# A nanobody interface on a putative Streptomycetaceae monooxygenase

The target is a putative monooxygenase from the Streptomycetaceae, and the sequence used here may be a single domain of it. The site consists of a helical stretch, a neighbouring strand and nearby loop residues. The binder is a nanobody (VHH) that meets the helix with all three CDR loops and part of its framework, while CDR3 also runs alongside the strand.

Target sequence: MSEVTVVGRVVAKAGKEAELAQLLQAVIEPTRNEEGSLHYSIQQSIETPEEFIAIERWRHTEDLQRHFRSAHSQHLAAAVESLLAEPIKITTYRELTCGESPHEGDR

Starting nanobody: EVQLVESGGGVVQPGGSLRLSCAASGFDFSEHDMHWYRQAAGIERELIASISDDGEPYYVDSVKGRFTISRDNSENTMYLQMNSLRAEDTGLYYCATIKMTNWYMGAVWGQGTLVTVSS

Modelled complex:
């Protein structure tokens, strides 16, 4: 299966941005240590500081599903429920490449 | 479909004990973490305890040492043993599991069971 890219969008209630950020930061290292985790980072919007995204890359869809069932993901979702202005939105993407055929003969 | 049914709530004196149950169906209970939330009048629901699929518990500070979460995967049931109850523990108690869709992640709730701590 091809890799999957994920954007997880998390929006804090007014005044809860710092508390939400702490909870999001706590899952970075456990998530990066998961089987199939290729990239995991948390970004805070510069323009709208209440908005955060997780930028993620997973080797296979099964790794992403296992991540969602993990203890740290389940705990995060449960703990942040009262801090959120909106439900957590999870969006998945397939990477568009620039075409690999011209490069296969180079090396 | 996910169904969660809480029971065991009631009226109890301060210092008393209650045991809540959450009967679950419509999903693979043994592979999902389970959570207890509490909602006092005029306040949003708050997480108070969680238990992983393999039984590892978590508690918020206000209930540590007084409440014990547990699960029985053979009965698809989660429990909350509440000891040393206080007036501020009064509220609706909900069990929940986190449901994932392609676009959203969030809690699915039961109907709640009422706990009233009064003298």
């Amino acid at each position: 299966m091809s890799e999957v890219t994920v954007v997880g969008r998390v929006v804090a209630k007014a005044g809860k941005e710092a508390e939400l950020a702490q909870l999001l930061q706590a899952v970075i290292e456990p998530t990066r240590n998961e089987e199939g985790s290729l990239h995991y980072s948390i970004q805070q919007s510069i323009e709208t500081p209440e908005e955060f995204i997780a930028i993620e890359r997973w080797r296979h869809t099964e790794d992403l599903q296992r991540h969602f069932r993990s203890a740290h993901s389940q705990h995060l979702a449960a703990a942040v429920e009262s801090l959120l202005a909106e439900p957590i939105k999870i969006t998945t993407y397939r990477e568009l490449t620039c075409g690999e055929s011209p490069h296969e003969g180079d090396r | 479909e996910v169904q969660l049914v809480e029971s065991g709530g009631g009226v109890v004196q301060p210092g008393g004990s209650l045991r809540l149950s959450c009967a679950a169906s419509g999903f693979d209970f043994s592979e999902h973490d389970m959570h207890w939330y509490r909602q006092a009048a005029g306040i949003e629901r708050e997480l108070i305890a969680s238990i992983s699929d393999d039984g590892e518990p978590y508690y918020v500070d206000s209930v540590k040492g007084r409440f014990t979460i547990s699960r029985d995967n053979s009965e698809n049931t989660m429990y909350l043993q509440m000891n040393s109850l206080r007036a501020e523990d009064t509220g609706l108690y909900y069990c929940a599991t986190i449901k994932m869709t392609n676009w959203y992640m969030g809690a699915v709730w039961g109907q709640g069971t009422l706990v009233t701590v009064s003298s």

All structures and binding effects described here are predicted by computation, and none has been measured. Residues are numbered sequentially along each chain, without an antibody numbering scheme. Each trial makes one or more swaps in the parent, meaning the best nanobody so far, and is compared with it.

## CDR3 against the helix and strand

Trial 1 makes the CDR3 swap Ala107Asn, which is predicted to destabilize the complex. In the parent, the alanine methyl group rests against Glu81 of the target helix. The variant cannot be placed reliably on the target, so there are no new contacts to explain the result. Alanine stays.

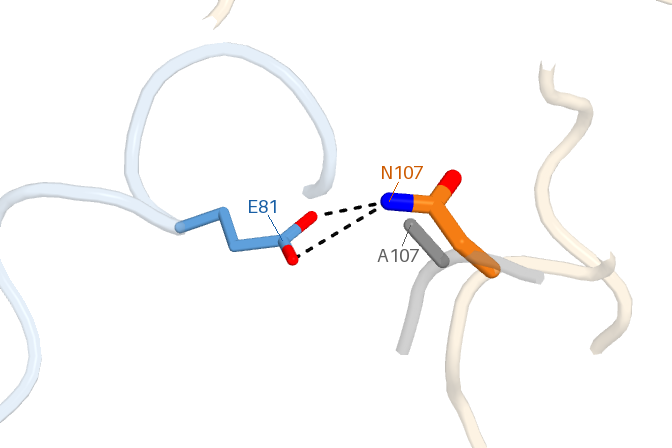
Ala107Asn beside target Glu81, with the old side chain in gray, the new one in orange and the target in blue. The close-ups each come from a single predicted structure, whose polar contacts are dashed; the text goes by what most predictions agree on, which may be fewer bonds.

Trial 2 shortens a CDR3 side chain with Ile98Val, and predicted binding is reduced. The parent's isoleucine covers target Ala77 and Ala78, a small nonpolar patch on the helix. Valine has one carbon fewer and may reach this patch less well, although the variant has no dependable pose in which to check that. The swap is dropped.

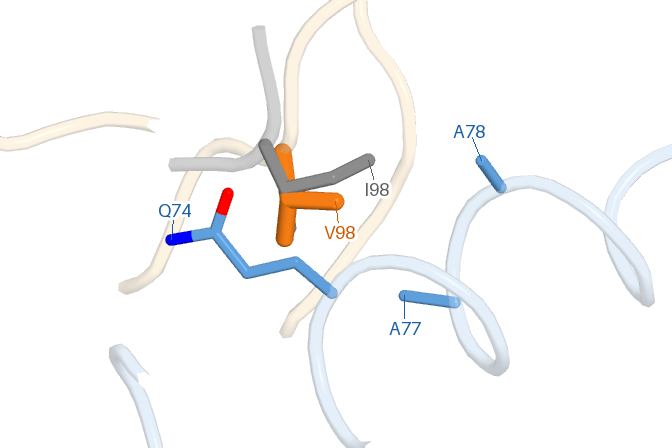
Ile98Val with target Gln74, Ala77 and Ala78.

In trial 3, the CDR3 swap Trp103Gly is predicted to stabilize the complex greatly. Tryptophan and glycine both make a backbone-to-backbone hydrogen bond with target Ile90, so that link does not need the indole ring. With glycine in place, the neighbouring binder residue Asn102 gains a backbone hydrogen bond to target Lys89. Glycine allows backbone angles that other residues disfavor, which may let the loop settle against the strand. This variant becomes the parent.

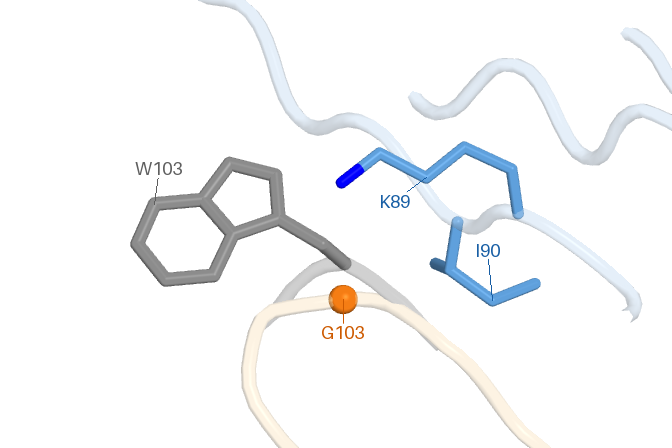
Trp103Gly next to target Lys89 and Ile90.

Trial 4 combines Ile98Ser + Gly103Trp, and predicted binding is sharply reduced. Serine puts a small polar group where isoleucine covers target Ala77 and Ala78, while tryptophan undoes the previous swap beside target Ile90. Both could plausibly contribute, but the modelled arrangement is uncertain and the cost of serine is not isolated. Neither swap is kept.

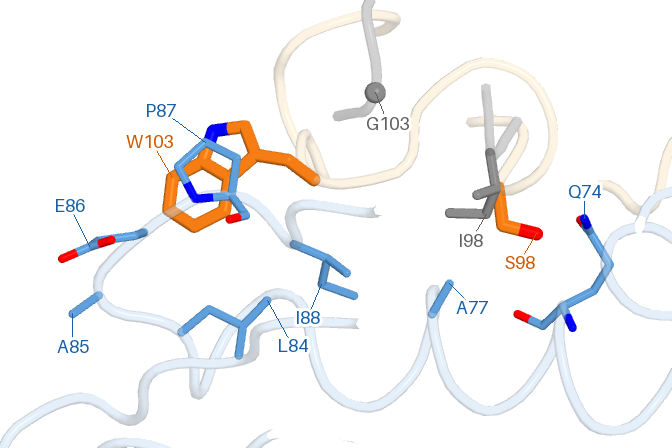
Ile98Ser + Gly103Trp laid onto the parent's pose, with target Gln74, Ala77 and the stretch from Leu84 to Ile88.

## The helix face and the adjoining nonpolar patch

Trial 5 introduces His35Glu in CDR1 and is predicted to destabilize the complex severely. Histidine sits against target Ala78, whereas glutamate contacts target Ala71 and His75 and hydrogen-bonds to the backbone of the latter. The whole nanobody shifts. Its Asp33 moves from target Gln74 to Arg69, its Ile98 picks up target Gln74, and its Trp109 gains a hydrogen bond to target Glu81.

In the same shift, framework Tyr37 loses its hydrogen bond to the backbone of target Ala78, and framework Glu44 loses its salt bridge to target Lys13. A carboxylate probably suits the surface at target Ala78 poorly, and the new contacts apparently fail to make up for the old ones. The parent keeps histidine.

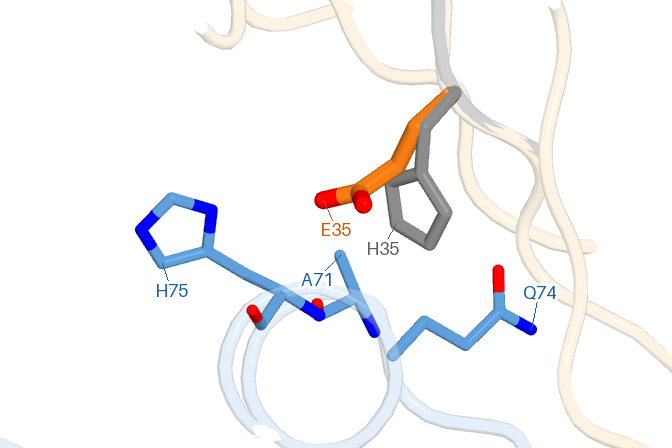
His35Glu with target Ala71, Gln74 and His75, the parent laid onto the variant's pose.

With Ile98Leu in trial 6, predicted binding is reduced. The side chain trades target Ala78 for Gln74 while staying on Ala77. Elsewhere, binder Tyr58 gains a hydrogen bond to target His75, and binder Met105 loses contact with target Ile88. Leucine matches isoleucine in size, and valine shares its branching next to the backbone, yet neither substitutes for it. The position seems to need both features, and isoleucine remains.

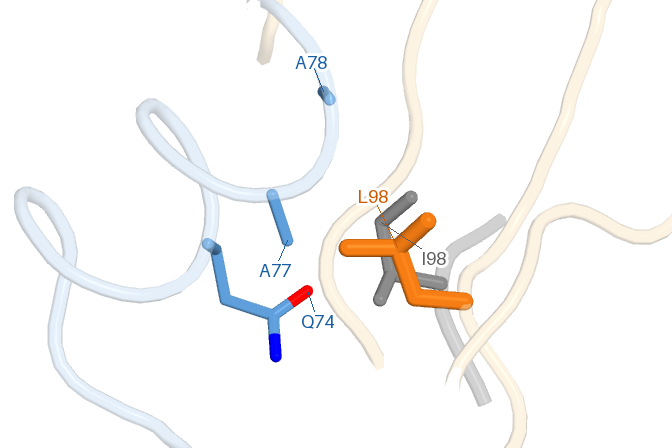
Ile98Leu among target Gln74, Ala77 and Ala78.

Trial 7 enlarges a CDR3 side chain through Met100Trp, a swap predicted to destabilize the complex. Both residues lie against target Phe68 and Ile90, a nonpolar patch shared by helix and strand, so the contacts alone do not explain the difference. Flexible methionine may fit there more easily than a rigid indole. The parent is unchanged.

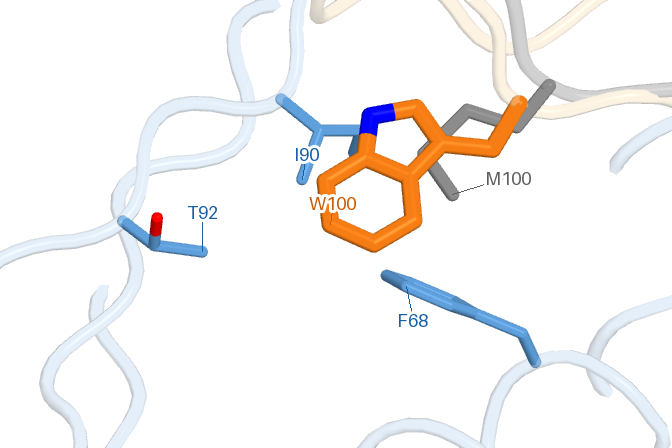
Met100Trp with target Phe68, Ile90 and Thr92.

## The strand edge and the outer helix contacts

Trial 8 pairs Tyr58Gln + Gly103Tyr, and predicted binding is greatly reduced. In CDR2, glutamine replaces tyrosine's packing against target His75 with a hydrogen bond to the same residue. In CDR3, Tyr103 keeps the backbone link to target Ile90, but binder Asn102 loses its bond to target Lys89. This resembles the loop with tryptophan at position 103, though a cost from glutamine cannot be excluded. The pair is discarded.

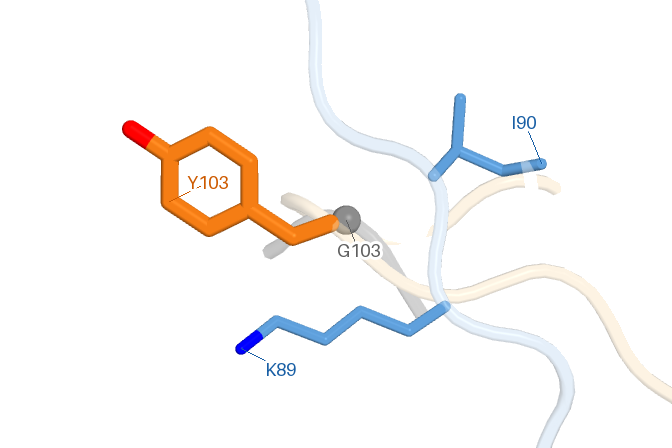
The Gly103Tyr swap beside target Lys89 and Ile90.

The CDR3 swap Asn102Gln, in trial 9, leaves predicted binding essentially unchanged. Glutamine preserves the backbone hydrogen bond to target Lys89. Because that contact uses the main chain, a slightly longer amide side chain probably makes little difference. The parent retains asparagine.

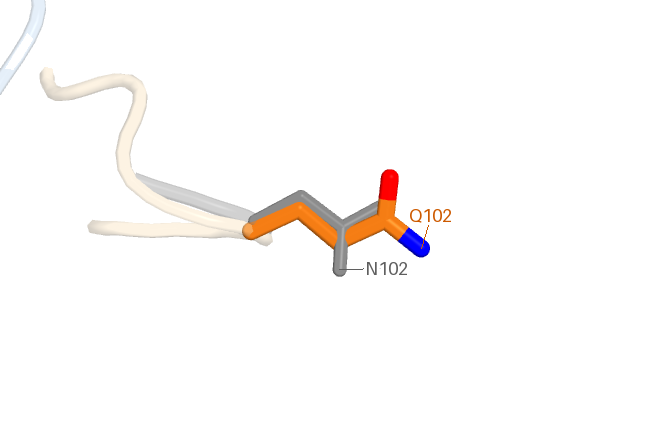
Asn102Gln, with no target residue near enough to be drawn.

In trial 10, Gly103Glu + Ala107Ile is predicted to destabilize the complex strongly. In the parent, these positions supply the backbone bond to target Ile90 and a small contact with target Glu81. Both swaps add bulk to CDR3, but no trustworthy pose emerges, and the loss cannot be assigned to either one. Both are left behind.

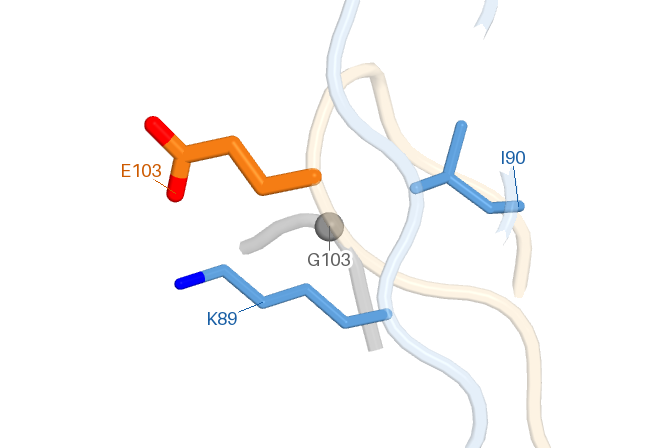
The Gly103Glu swap with target Lys89 and Ile90.

Trial 11 places Tyr104Glu in CDR3, and predicted binding stays about the same. Tyrosine lies across target Pro87 and Lys89, while glutamate touches only the proline and forms no salt bridge with the lysine. The aromatic ring therefore looks dispensable, but the acid offers no clear advantage, so tyrosine stays.

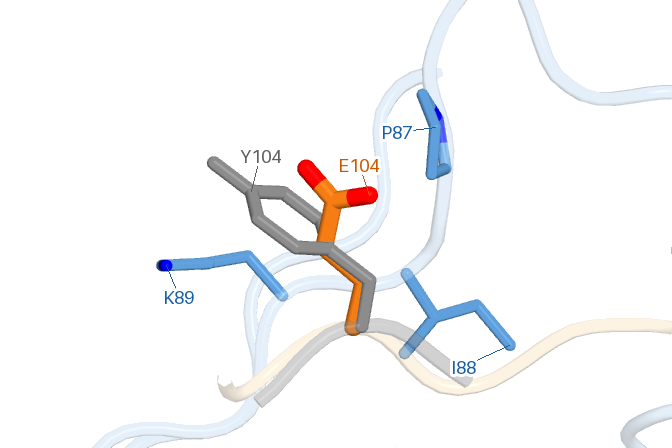
Tyr104Glu alongside target Pro87, Ile88 and Lys89.

Trial 12 tests Gly103Arg alone, and predicted binding is reduced. The backbone bond to target Ile90 survives, but the one between binder Asn102 and target Lys89 disappears. That bond is also absent with tryptophan or tyrosine at position 103, which suggests that large side chains disturb the loop whether they are aromatic or charged. Glycine is retained.

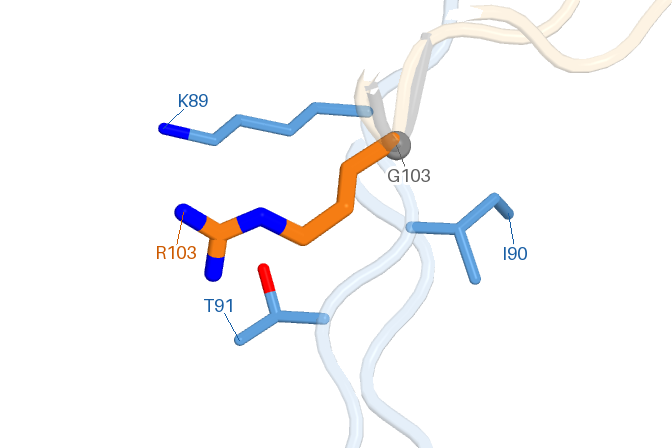
Gly103Arg with target Lys89, Ile90 and Thr91.

Tyr58His, the CDR2 swap of trial 13, has no appreciable effect on predicted binding. Histidine rests against target His75 as tyrosine does, so the smaller ring appears to do the same job. The parent continues with tyrosine.

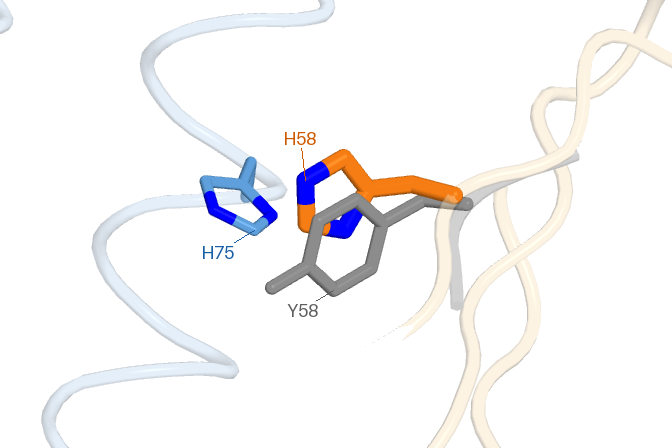
Tyr58His next to target His75.

## The two flanks of CDR3

Trial 14 adds a side chain with Gly106Ile, and predicted binding is improved. Glycine only grazes target Glu81, whereas isoleucine reaches Pro87 in the target loop leading into the strand. Binder Met105 also regains a contact with target Ile90 that is seen in the starting design. Proline's ring is a good partner for an aliphatic side chain, and covering it is a likely source of the gain. The variant, carrying Gly103 and Ile106, becomes the parent.

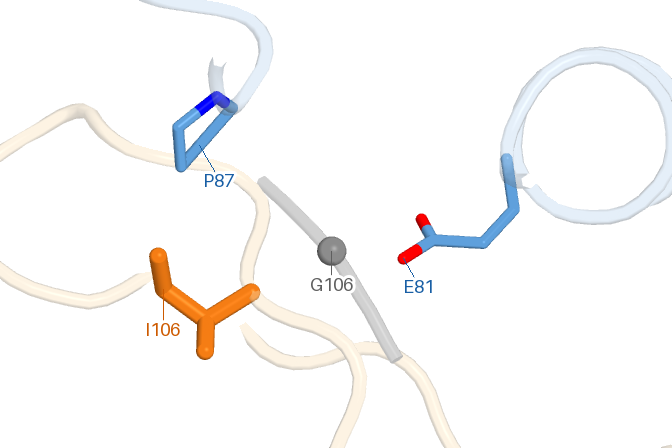
Gly106Ile with target Glu81 and Pro87.

Trial 15 joins Ile98Leu + Ala107Tyr and is predicted to destabilize the complex. Leucine only brushes target Gln74 and Ala77, giving up isoleucine's hold on target Ala77 and Ala78. Tyrosine keeps the contact with target Glu81, adds packing against target Ala77 and hydrogen-bonds to that residue's backbone, but framework Tyr37 loses its contact with Glu81. Since leucine alone is unfavorable in trial 6, the tyrosine's own effect is unclear. Neither is carried forward.

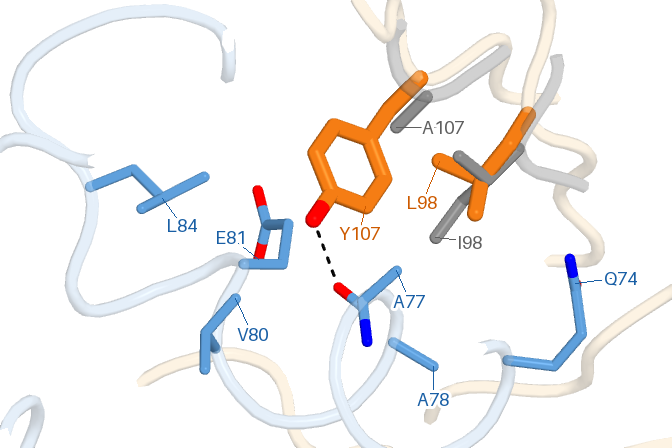
Ile98Leu + Ala107Tyr with target Gln74, Ala77, Ala78, Val80, Glu81 and Leu84.

After Asn102Thr in trial 16, predicted binding is reduced. The backbone hydrogen bond to target Lys89 gives way to a marginal contact. Unlike asparagine and the tolerated glutamine, threonine branches right next to the main chain, which may push the loop away from the shape this bond needs. Asparagine stays.

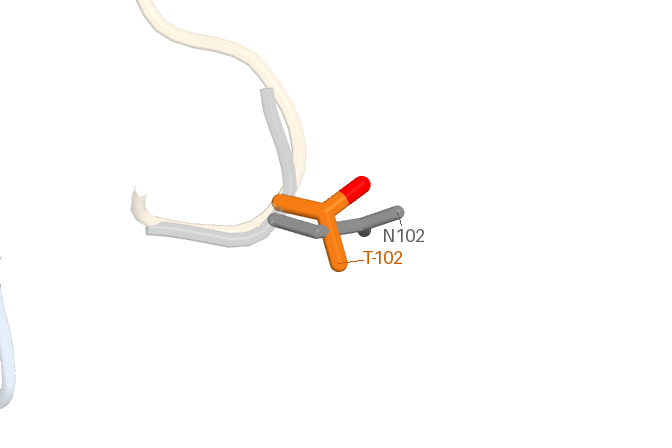
Asn102Thr, with no target residue within drawing distance.

In trial 17, Met100Ile + Ala107Arg is predicted to destabilize the complex by a wide margin. Isoleucine makes only glancing contact with target Phe68, where methionine engages both Phe68 and Ile90. Arginine forms a salt bridge with target Glu81, leans on target Ala77 and hydrogen-bonds to its backbone. Meanwhile, binder His35 leaves target Ala78, and binder Tyr37 loses both its bond to that residue and its packing against target Glu81. The lost contacts seem to outweigh arginine's new ones, though the two swaps cannot be judged separately. The parent stands.

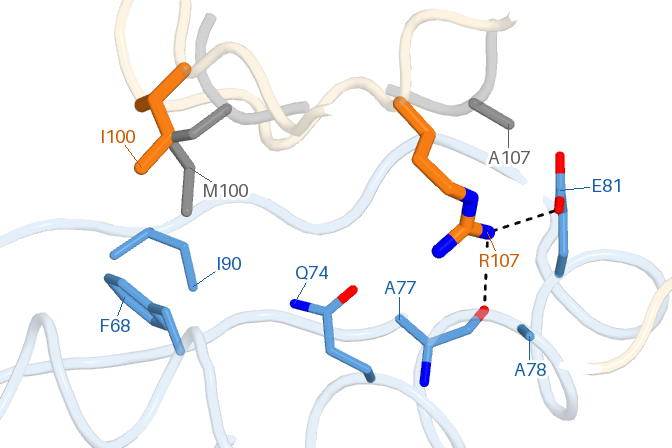
Met100Ile + Ala107Arg with target Phe68, Gln74, Ala77, Ala78, Glu81 and Ile90.

## Around the start of the helix

Trial 18 changes CDR1 and CDR2 together with Asp33Phe + Tyr58Val, and the pair is predicted to stabilize the complex. Phenylalanine keeps aspartate's contact with target Gln74 and extends to target Ala71, while valine takes over the packing against target His75. Replacing a charged group with a ring that covers more of the helix is a plausible explanation, but neither swap is tested alone. Both enter the parent.

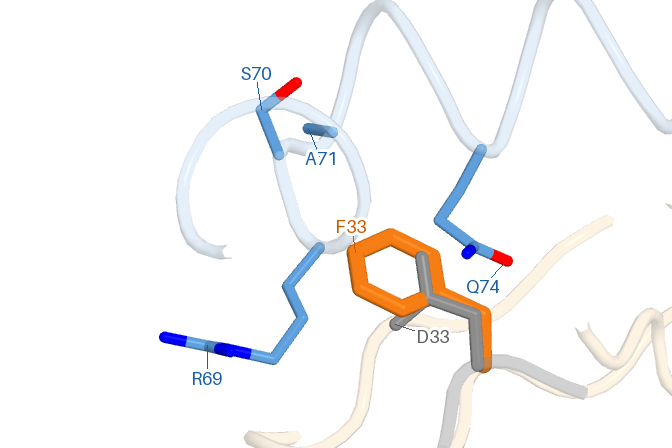
The Asp33Phe swap with target Arg69, Ser70, Ala71 and Gln74.

Trial 19 makes Met105Leu in CDR3, and predicted binding is effectively unchanged. Leucine keeps the backbone-to-backbone hydrogen bond with target Ile88 and the packing against target Ile88 and Ile90, but lacks methionine's reach to target Phe68. That extra contact appears to matter little, perhaps because binder Met100 also covers the ring. Methionine is kept.

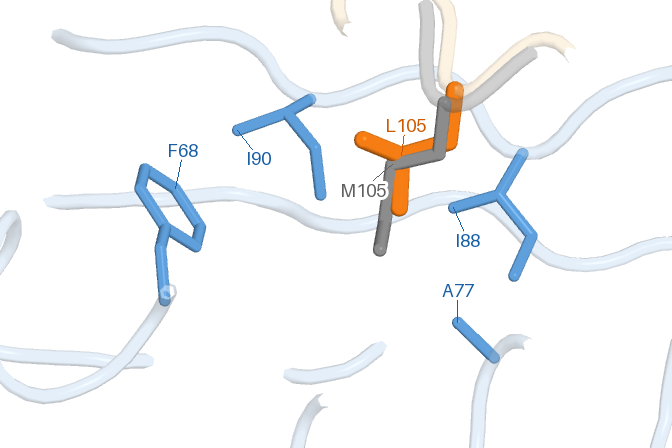
Met105Leu with target Phe68, Ala77, Ile88 and Ile90.

## The whole interface

The best design is the variant from trial 18, which differs from the start by Asp33Phe + Tyr58Val + Trp103Gly + Gly106Ile. Its predicted binding is greatly improved over the starting nanobody, and its interface is modelled with confidence.

Final nanobody: EVQLVESGGGVVQPGGSLRLSCAASGFDFSEHFMHWYRQAAGIERELIASISDDGEPVYVDSVKGRFTISRDNSENTMYLQMNSLRAEDTGLYYCATIKMTNGYMIAVWGQGTLVTVSS

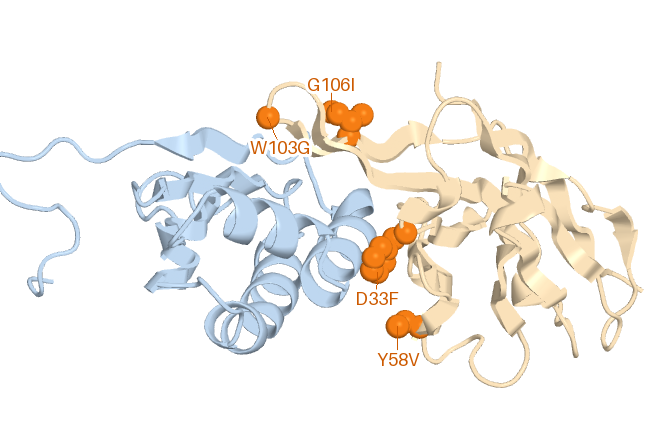
The whole final complex, with the target in pale blue, the nanobody in pale orange and side chains that differ from the start as orange spheres.

Along the strand, the predictions favor a CDR3 that bonds through its backbone, with binder positions 102, 103 and 105 meeting target Lys89, Ile90 and Ile88 respectively. Glycine is preferred at 103, and either asparagine or glutamine serves at 102. Nonpolar side chains surround these bonds: methionine at 100, methionine or leucine at 105, and isoleucine at 106 against target Pro87. Position 104 accepts tyrosine or glutamate.

On the helix, the predictions favor close coverage of target Ala78 by binder His35, Tyr37, Leu47 and Ile98, with binder Ala107 and Trp109 against target Glu81. Framework Glu44 adds a salt bridge to target Lys13, although the framework residues are never varied. Toward the start of the helix, binder Phe33 and Val58 are favored as a pair.

The changes to avoid, by the same predictions, are a large side chain at binder position 103, threonine at 102, glutamate at 35, tryptophan at 100, asparagine at 107, and even close relatives of isoleucine at 98. Variants that gain hydrogen bonds or salt bridges while loosening the contacts around target Ala78 are consistently predicted to bind less well.